Interviewer: The target is a DivIVA domain-containing protein from Leucobacter: MSARADLAQRIISQQFRTSKYSGRYDLGDVDAFLDDLAQQVGAGVPGDELARAAVQSRFKVMAWFRVGYLVDDVDDFIDELVQQLRSLPEASPHRDDQP

The starting design is an 84-residue minibinder: SKMKRLKEFRDEYYAPIYDAYDAVDASGLSDETKELLYDTILDIYLKLRMIYANLWIEISQEIEARRAAAGGGGADADADADAD

Predicted structure:
């Protein structure tokens, strides 16, 4: 349980650099995904399921003058999260596909 | 639950932030003025985000403390565990 609590807390508290000029992701897309991920980690959702969601995550890339989170920071964090999610102790929920 | 209420708080502040960005985009303001407004909106967003994250951590720690205090009682016994 402490491993899941530690990971969820890390996810919710992660900060990223922002940029107006470099490749950057939509703030809300990233934050909403990570919030939901942290909640599911704390709720005991299987780490393999969450890792697949993180691998499949896609965020809008900002254009023009809109600020966003630096792509490299987000991508690096997501890559690290995937490994940590796969390493979580097994909780025992079902593995049915959901639409 | 407290987590549900917190998520509602987040959802309540997302819309005005994005509406503000959209209003600036649609304005006839100069690029320099738009940039200043975008910076202000970002600052407000990041402050709201920090408040959200701090509350999330506090609530999550209380939930984990309750689960730890119930320790070894079997995971299937928490069907009605809701934090108010």
């Amino acid at each position: 349980m402490s491993a899941r609590a530690d990971l969820a807390q890390r996810i919710i508290s992660q900060q990223f650099r922002t940029s107006k000029y470099s490749g950057r992701y939509d703030l809300g897309d990233v934050d909403a995904f990570l919030d939901d991920l942290a909640q599911q980690v704390g709720a005991g959702v299987p780490g393999d399921e969450l890792a697949r969601a993180a691998v499949q995550s896609r965020f809008k890339v900002m254009a023009w003058f809109r600020v966003g989170y630096l792509v490299d920071d987000v991508d690096d964090f997501i890559d690290e999260l995937v490994q940590q999610l796969r390493s979580l102790p097994e909780a025992s929920p079902h593995r049915d596909d959901q639409p | 639950s407290k987590m549900k209420r917190l998520k509602e708080f987040r959802d309540e502040y997302y819309a005005p932030i994005y509406d503000a960005y959209d209003a600036v985009d649609a304005s006839g303001l100069s690029d320099e003025t738009k940039e200043l407004l975008y910076d202000t909106i970002l600052d407000i967003y990041l402050k709201l985000r920090m408040i959200y994250a701090n509350l999330w951590i506090e609530i999550s720690q209380e939930i984990e403390a309750r689960r730890a205090a119930a320790g070894g009682g079997g995971a299937d016994a928490d069907a009605d565990a809701d934090a108010d």

Where do they meet?

Designer: Two binder helices lie against a target surface that includes hydrophobic Ile12 and Leu27, acidic Asp26, Asp31 and Asp35, and loops bearing Lys20, Phe65, Arg66 and Val67. All structures and outcomes here are computed, and no experiment supports them.

Interviewer: What does the binder mutation R67L do?

Designer: The mutant scores level with the starting design, which remains the incumbent. Arg67, on the second helix, only grazes the target's Met1, and leucine makes no lasting contact, so there seems little to lose here.

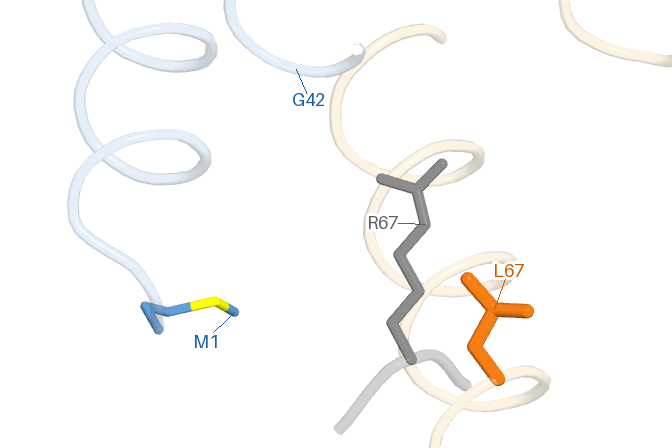
R67L beside target Met1 and Gly42, with the old side chain gray, the new one orange and target residues blue. These views use one predicted model apiece and draw its polar contacts as dashes; the description keeps to bonds found in a majority of the models.

Interviewer: And P16A together with R49F?

Designer: That is a far poorer predicted binder, with no reliable placement on the target. Pro16, on the first helix, has no stable target contact, but Arg49, on the second, forms salt bridges with the target's Asp31 and Asp35. Phenylalanine cannot pair with those charges. That is a plausible cause, though the proline change may contribute.

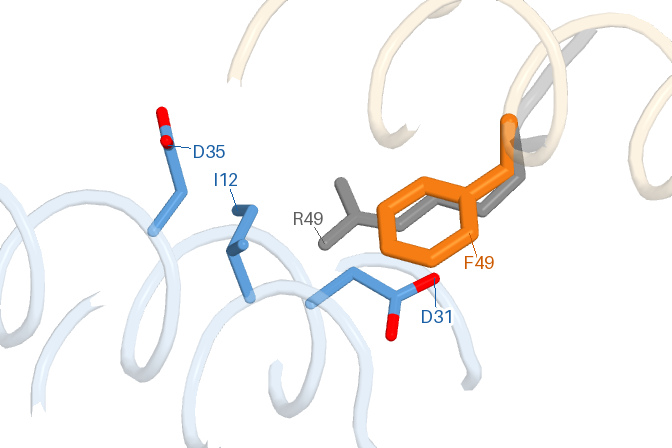
R49F with target Ile12, Asp31 and Asp35.

Interviewer: What about A53E?

Designer: No real change is predicted, so the incumbent stays. Ala53, on the second helix, rests against the target's Ile12. Glutamate keeps that contact and adds a hydrogen bond to the target's Gln15. The cost of bringing a charge beside a hydrophobic residue may offset the new bond.

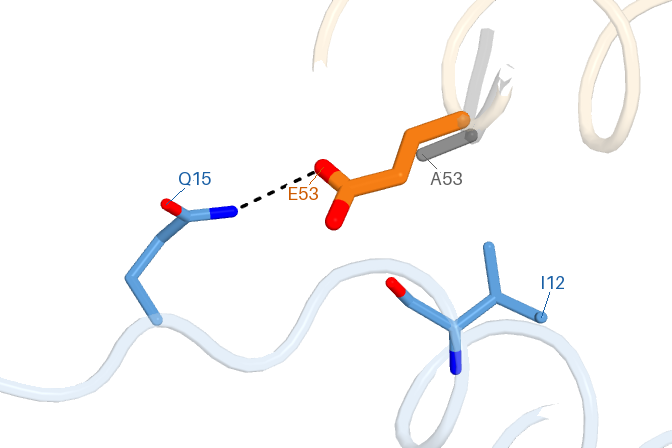
A53E with target Ile12 and Gln15.

Interviewer: How does I17Y with I57V fare?

Designer: The modelled interaction gets stronger, and this mutant becomes the incumbent. On the first helix, Ile17 has no consistent partner, whereas the longer tyrosine reaches the target's Leu27. On the second, Ile57 touches the target's Gln9 and Ile12, and valine keeps only Gln9. Binder Leu46 also gains contact with target Tyr69. Better hydrophobic coverage could explain the gain, but neither mutation can be credited alone.

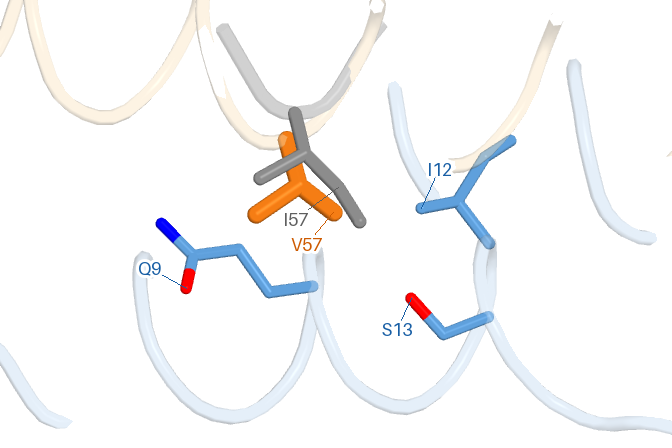
I57V with target Gln9, Ile12 and Ser13.

Interviewer: What happens with Y21W?

Designer: It scores about the same as the incumbent and is not kept. Tyr21, on the first helix, lies against the target's Arg66, and tryptophan does likewise. The larger ring finds no additional partner.

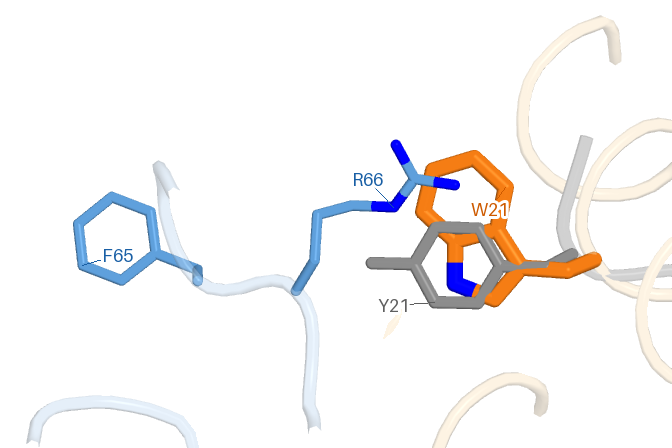
Y21W with target Phe65 and Arg66.

Interviewer: And Y21F combined with A53F?

Designer: The pair is expected to hurt badly, leaving no dependable model of the complex. Phenylalanine at 21 removes only a hydroxyl from the ring beside the target's Arg66. At 53 it puts a rigid ring where a methyl group meets the target's Ile12. Crowding there seems the likelier problem, since flexible glutamate is tolerated, but that is an inference.

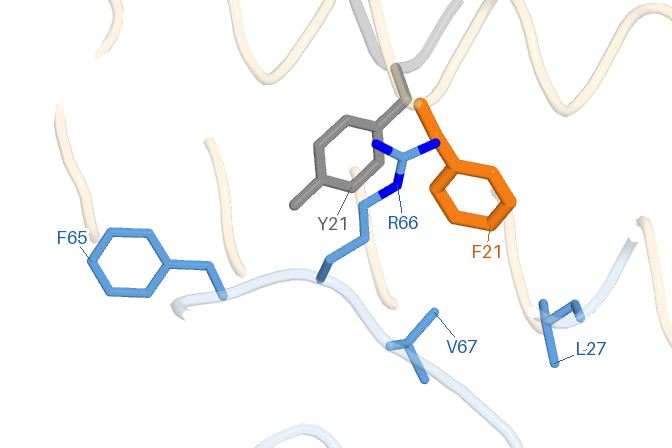
Y21F with target Leu27, Phe65, Arg66 and Val67.

Interviewer: What does L42D do?

Designer: It gives a better predicted binder and takes over as the incumbent. Leu42, on the second helix, packs against the target's Val67, and aspartate still does. Elsewhere, binder Leu46 gains target Leu27, and binder Ser60 forms a hydrogen bond to target Gln9. Meanwhile the binder's Tyr17, Asp22 and Tyr52 lose their contacts with the target's Leu27, Arg66 and Ile12, respectively. The shorter side chain may let the helices settle differently, though the local contact alone does not explain the gain.

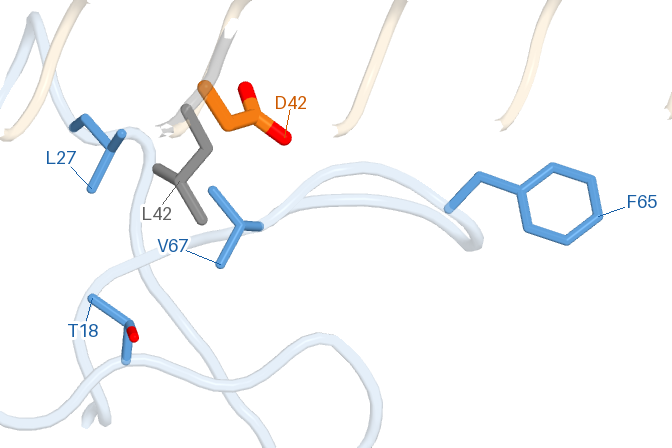
L42D with target Thr18, Leu27, Phe65 and Val67.

Interviewer: What about E35V with Y45N?

Designer: This mutant scores far below the incumbent. Both positions are on the second helix. Glu35 only brushes the target's Phe65 in the incumbent, but Tyr45 lies against target Leu27 and makes a hydrogen bond to target Asp31. Neither replacement holds a contact. The binder shifts, and its Leu46 loses the target's Leu27 and Tyr69. Asparagine is probably too short to do the tyrosine's two jobs, although valine may share the blame.

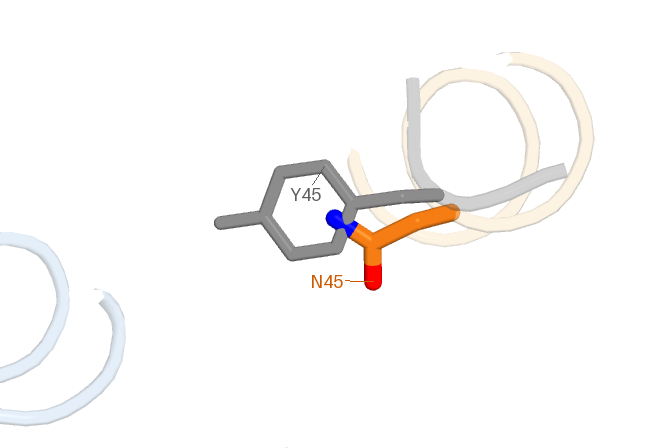
Y45N, with the old binder laid onto the new pose and no target residue near enough to draw.

Interviewer: And Y21L?

Designer: Leucine is expected to help, and it goes into the incumbent. Like tyrosine, it sits against the target's Arg66. Nearby, binder Glu35 now packs against target Phe65, binder Tyr38 meets target Arg66, and binder Asp42 forms a hydrogen bond to the backbone of target Val67. Since tryptophan brings no gain, a smaller side chain may be what lets this loop nestle closer.

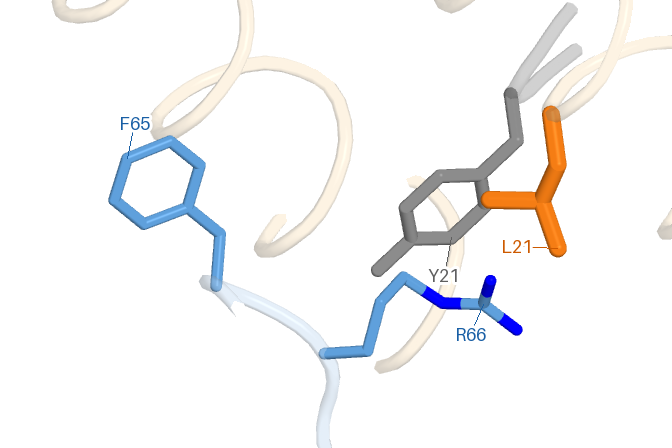
Y21L with target Phe65 and Arg66.

Interviewer: How does A23E with E35Y compare?

Designer: The prediction is essentially unchanged, and the incumbent stands. Position 23, on the first helix, stays clear of the target with either residue. Tyrosine at 35 gives up glutamate's salt bridge to the target's Lys20 and its contact with the target's Phe65. Binder Asp42 also loses its backbone hydrogen bond. The contacts do not explain why these losses cost so little.

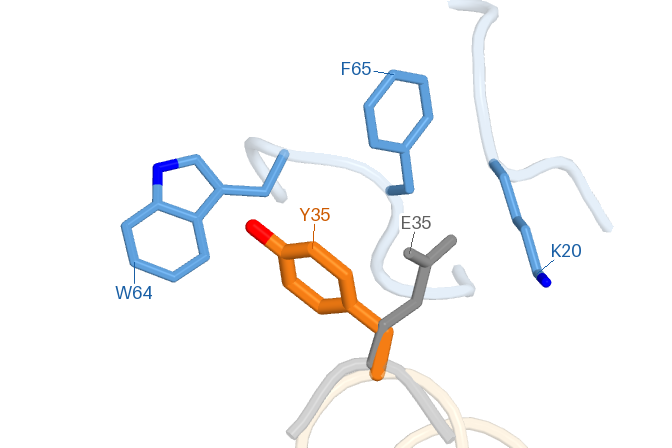
E35Y with target Lys20, Trp64 and Phe65.

Interviewer: What about D19A?

Designer: It scores on a par with the incumbent and is set aside. Neither aspartate nor alanine at this first-helix position engages the target, so the charge appears dispensable.

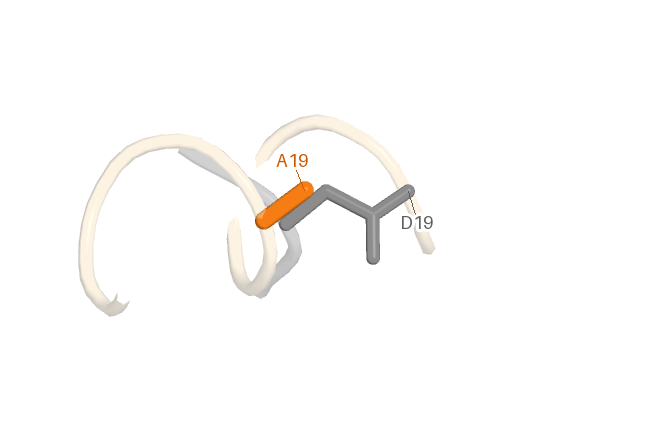
D19A, with no target residue close enough to show.

Interviewer: And P16A paired with E35Y?

Designer: The modelled interaction gets weaker. Tyr35 again forfeits the target's Lys20 and Phe65, while position 16 touches the target in neither form. Binder Tyr14 loses its hydrogen bond to the backbone of target Gly28. Because E35Y is tolerated alongside A23E, suspicion falls on P16A. Proline may shape the first helix in a way that positions Tyr14, but no mutant tests it alone.

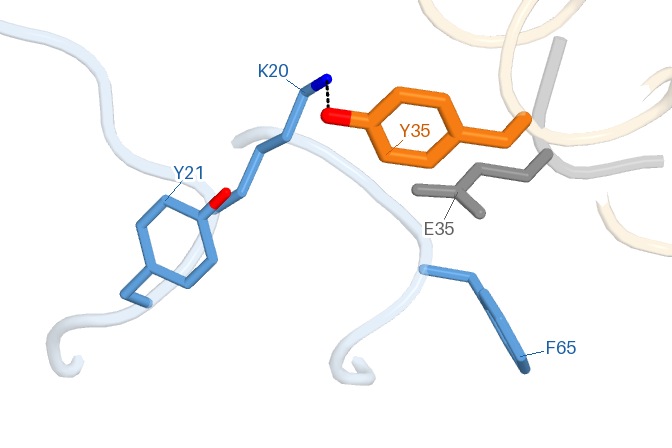
E35Y with target Lys20, Tyr21 and Phe65.

Interviewer: What comes of Y17E with L46Y?

Designer: It is a much poorer predicted binder, and no convincing pose emerges. In the incumbent, Tyr17 only skims the target's Leu27, while Leu46, on the second helix, fits among the target's Thr18, Leu27 and Tyr69. Tyrosine may overfill that space, and glutamate brings a charge close to the same hydrophobic patch. Either could be responsible.

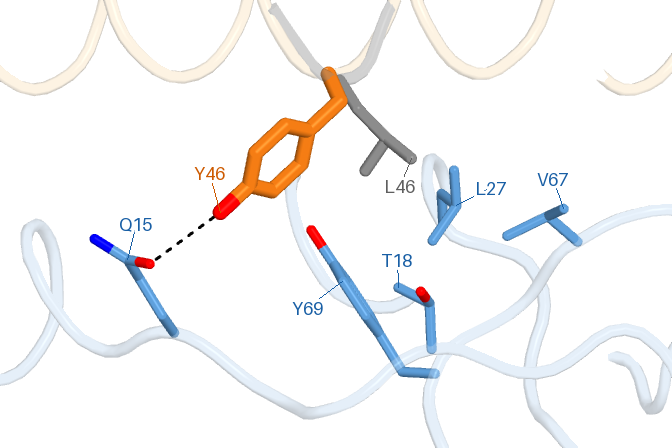
L46Y with target Gln15, Thr18, Leu27, Val67 and Tyr69.

Interviewer: And D43E with N54P?

Designer: Together they are expected to hurt severely. Neither second-helix position holds a target contact before or after, yet the first helix's contacts change. Binder Arg10 moves its salt bridge from target Asp35 to Asp36, and binder Tyr14 leaves target Gly28 for Asp31. Proline lacks the backbone hydrogen needed in mid-helix, so it could distort the binder and displace distant side chains.

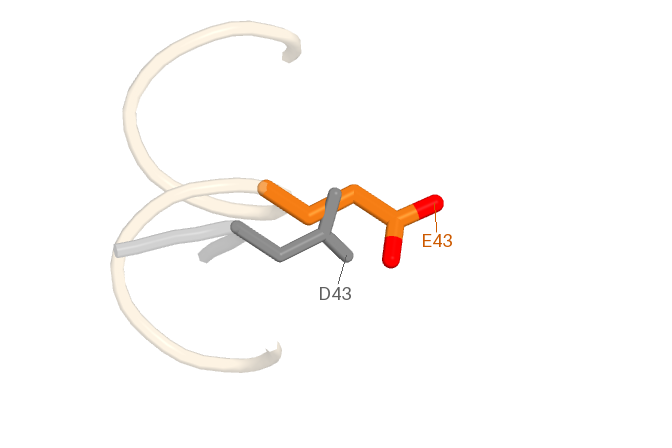
D43E, with no target residue within drawing range.

Interviewer: How about A53I with E64L?

Designer: That mutant scores below the incumbent. Isoleucine keeps alanine's contact with the target's Ile12 and adds the target's Ser13. Farther along the second helix, Glu64 touches the target's Met1 and Ala5, whereas leucine keeps only Met1. Between them, binder Ser60 loses its hydrogen bond and packing with target Gln9. The branched isoleucine may prop the helix away, but the two effects cannot be separated.

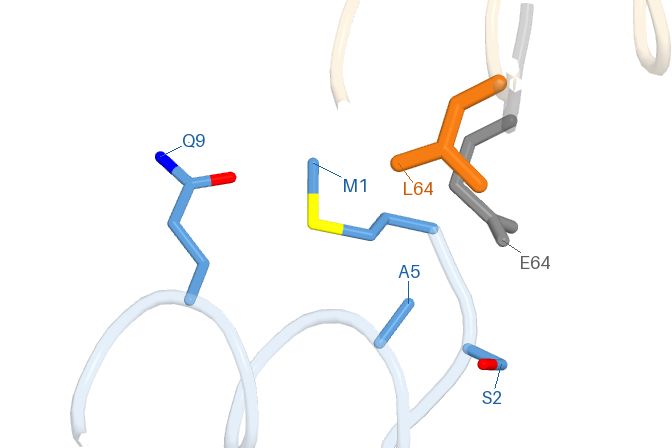
E64L with target Met1, Ser2, Ala5 and Gln9.

Interviewer: And D43E by itself?

Designer: It makes no appreciable difference to the prediction and is not adopted. Glutamate keeps the charge and, like aspartate, has no regular target partner. That points to N54P as the damaging half of the earlier pair.

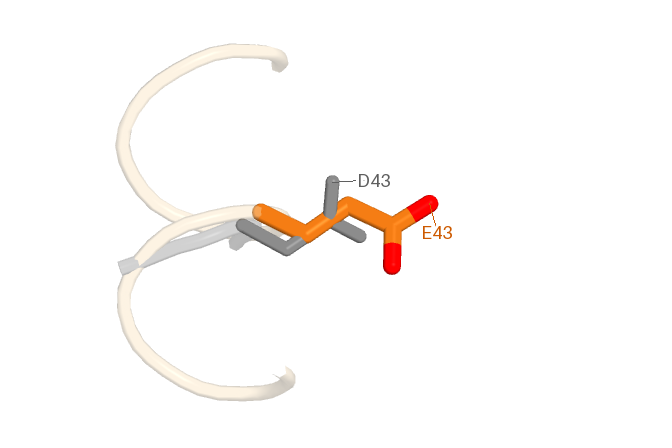
D43E alone, with no target residue nearby to draw.

Interviewer: Which design is best overall?

Designer: The incumbent carrying I17Y, Y21L, L42D and I57V. It is a far better predicted binder than the start, with a confidently modelled interface.

Its sequence is: SKMKRLKEFRDEYYAPYYDALDAVDASGLSDETKELLYDTIDDIYLKLRMIYANLWVEISQEIEARRAAAGGGGADADADADAD

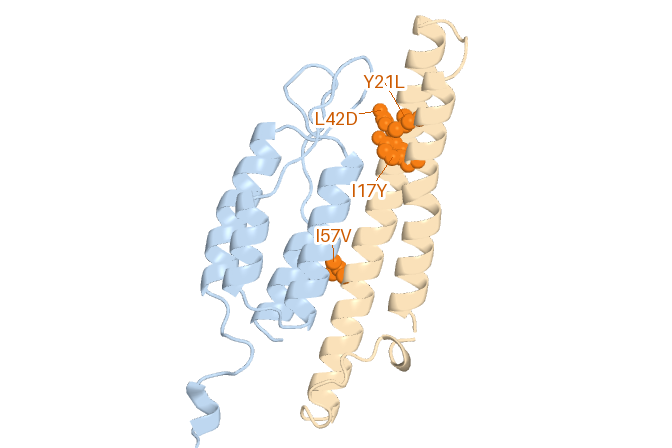
The final complex, with the target pale blue, the binder pale orange and the side chains that differ from the start as orange spheres.

Interviewer: So what does this target want from a binder?

Designer: The predictions favor arginines at binder positions 10 and 49 facing the target's Asp35, with Arg49 also pairing with Asp31. They favor tyrosines at 14, 18 and 45, which combine packing with hydrogen bonds to the target's Gly28 backbone, Asp26 and Asp31, respectively. Binder Leu46 fills the patch around target Leu27 and Tyr69, while binder Ala53 and Trp56 cover target Ile12, and binder Val57 and Ser60 meet target Gln9.

At the target's loops, the predictions prefer leucine to tyrosine or tryptophan at binder position 21, beside Arg66, and aspartate to leucine at 42, beside Val67. Acidic binder residues at 35 and 39 pair with the target's Lys20, though the one at 35 appears expendable.

They argue against proline in the middle of the second helix. More tentatively, because these changes come in pairs, they disfavor bulky rings at binder positions 46 and 53 and the loss of Pro16, Tyr45 or Arg49.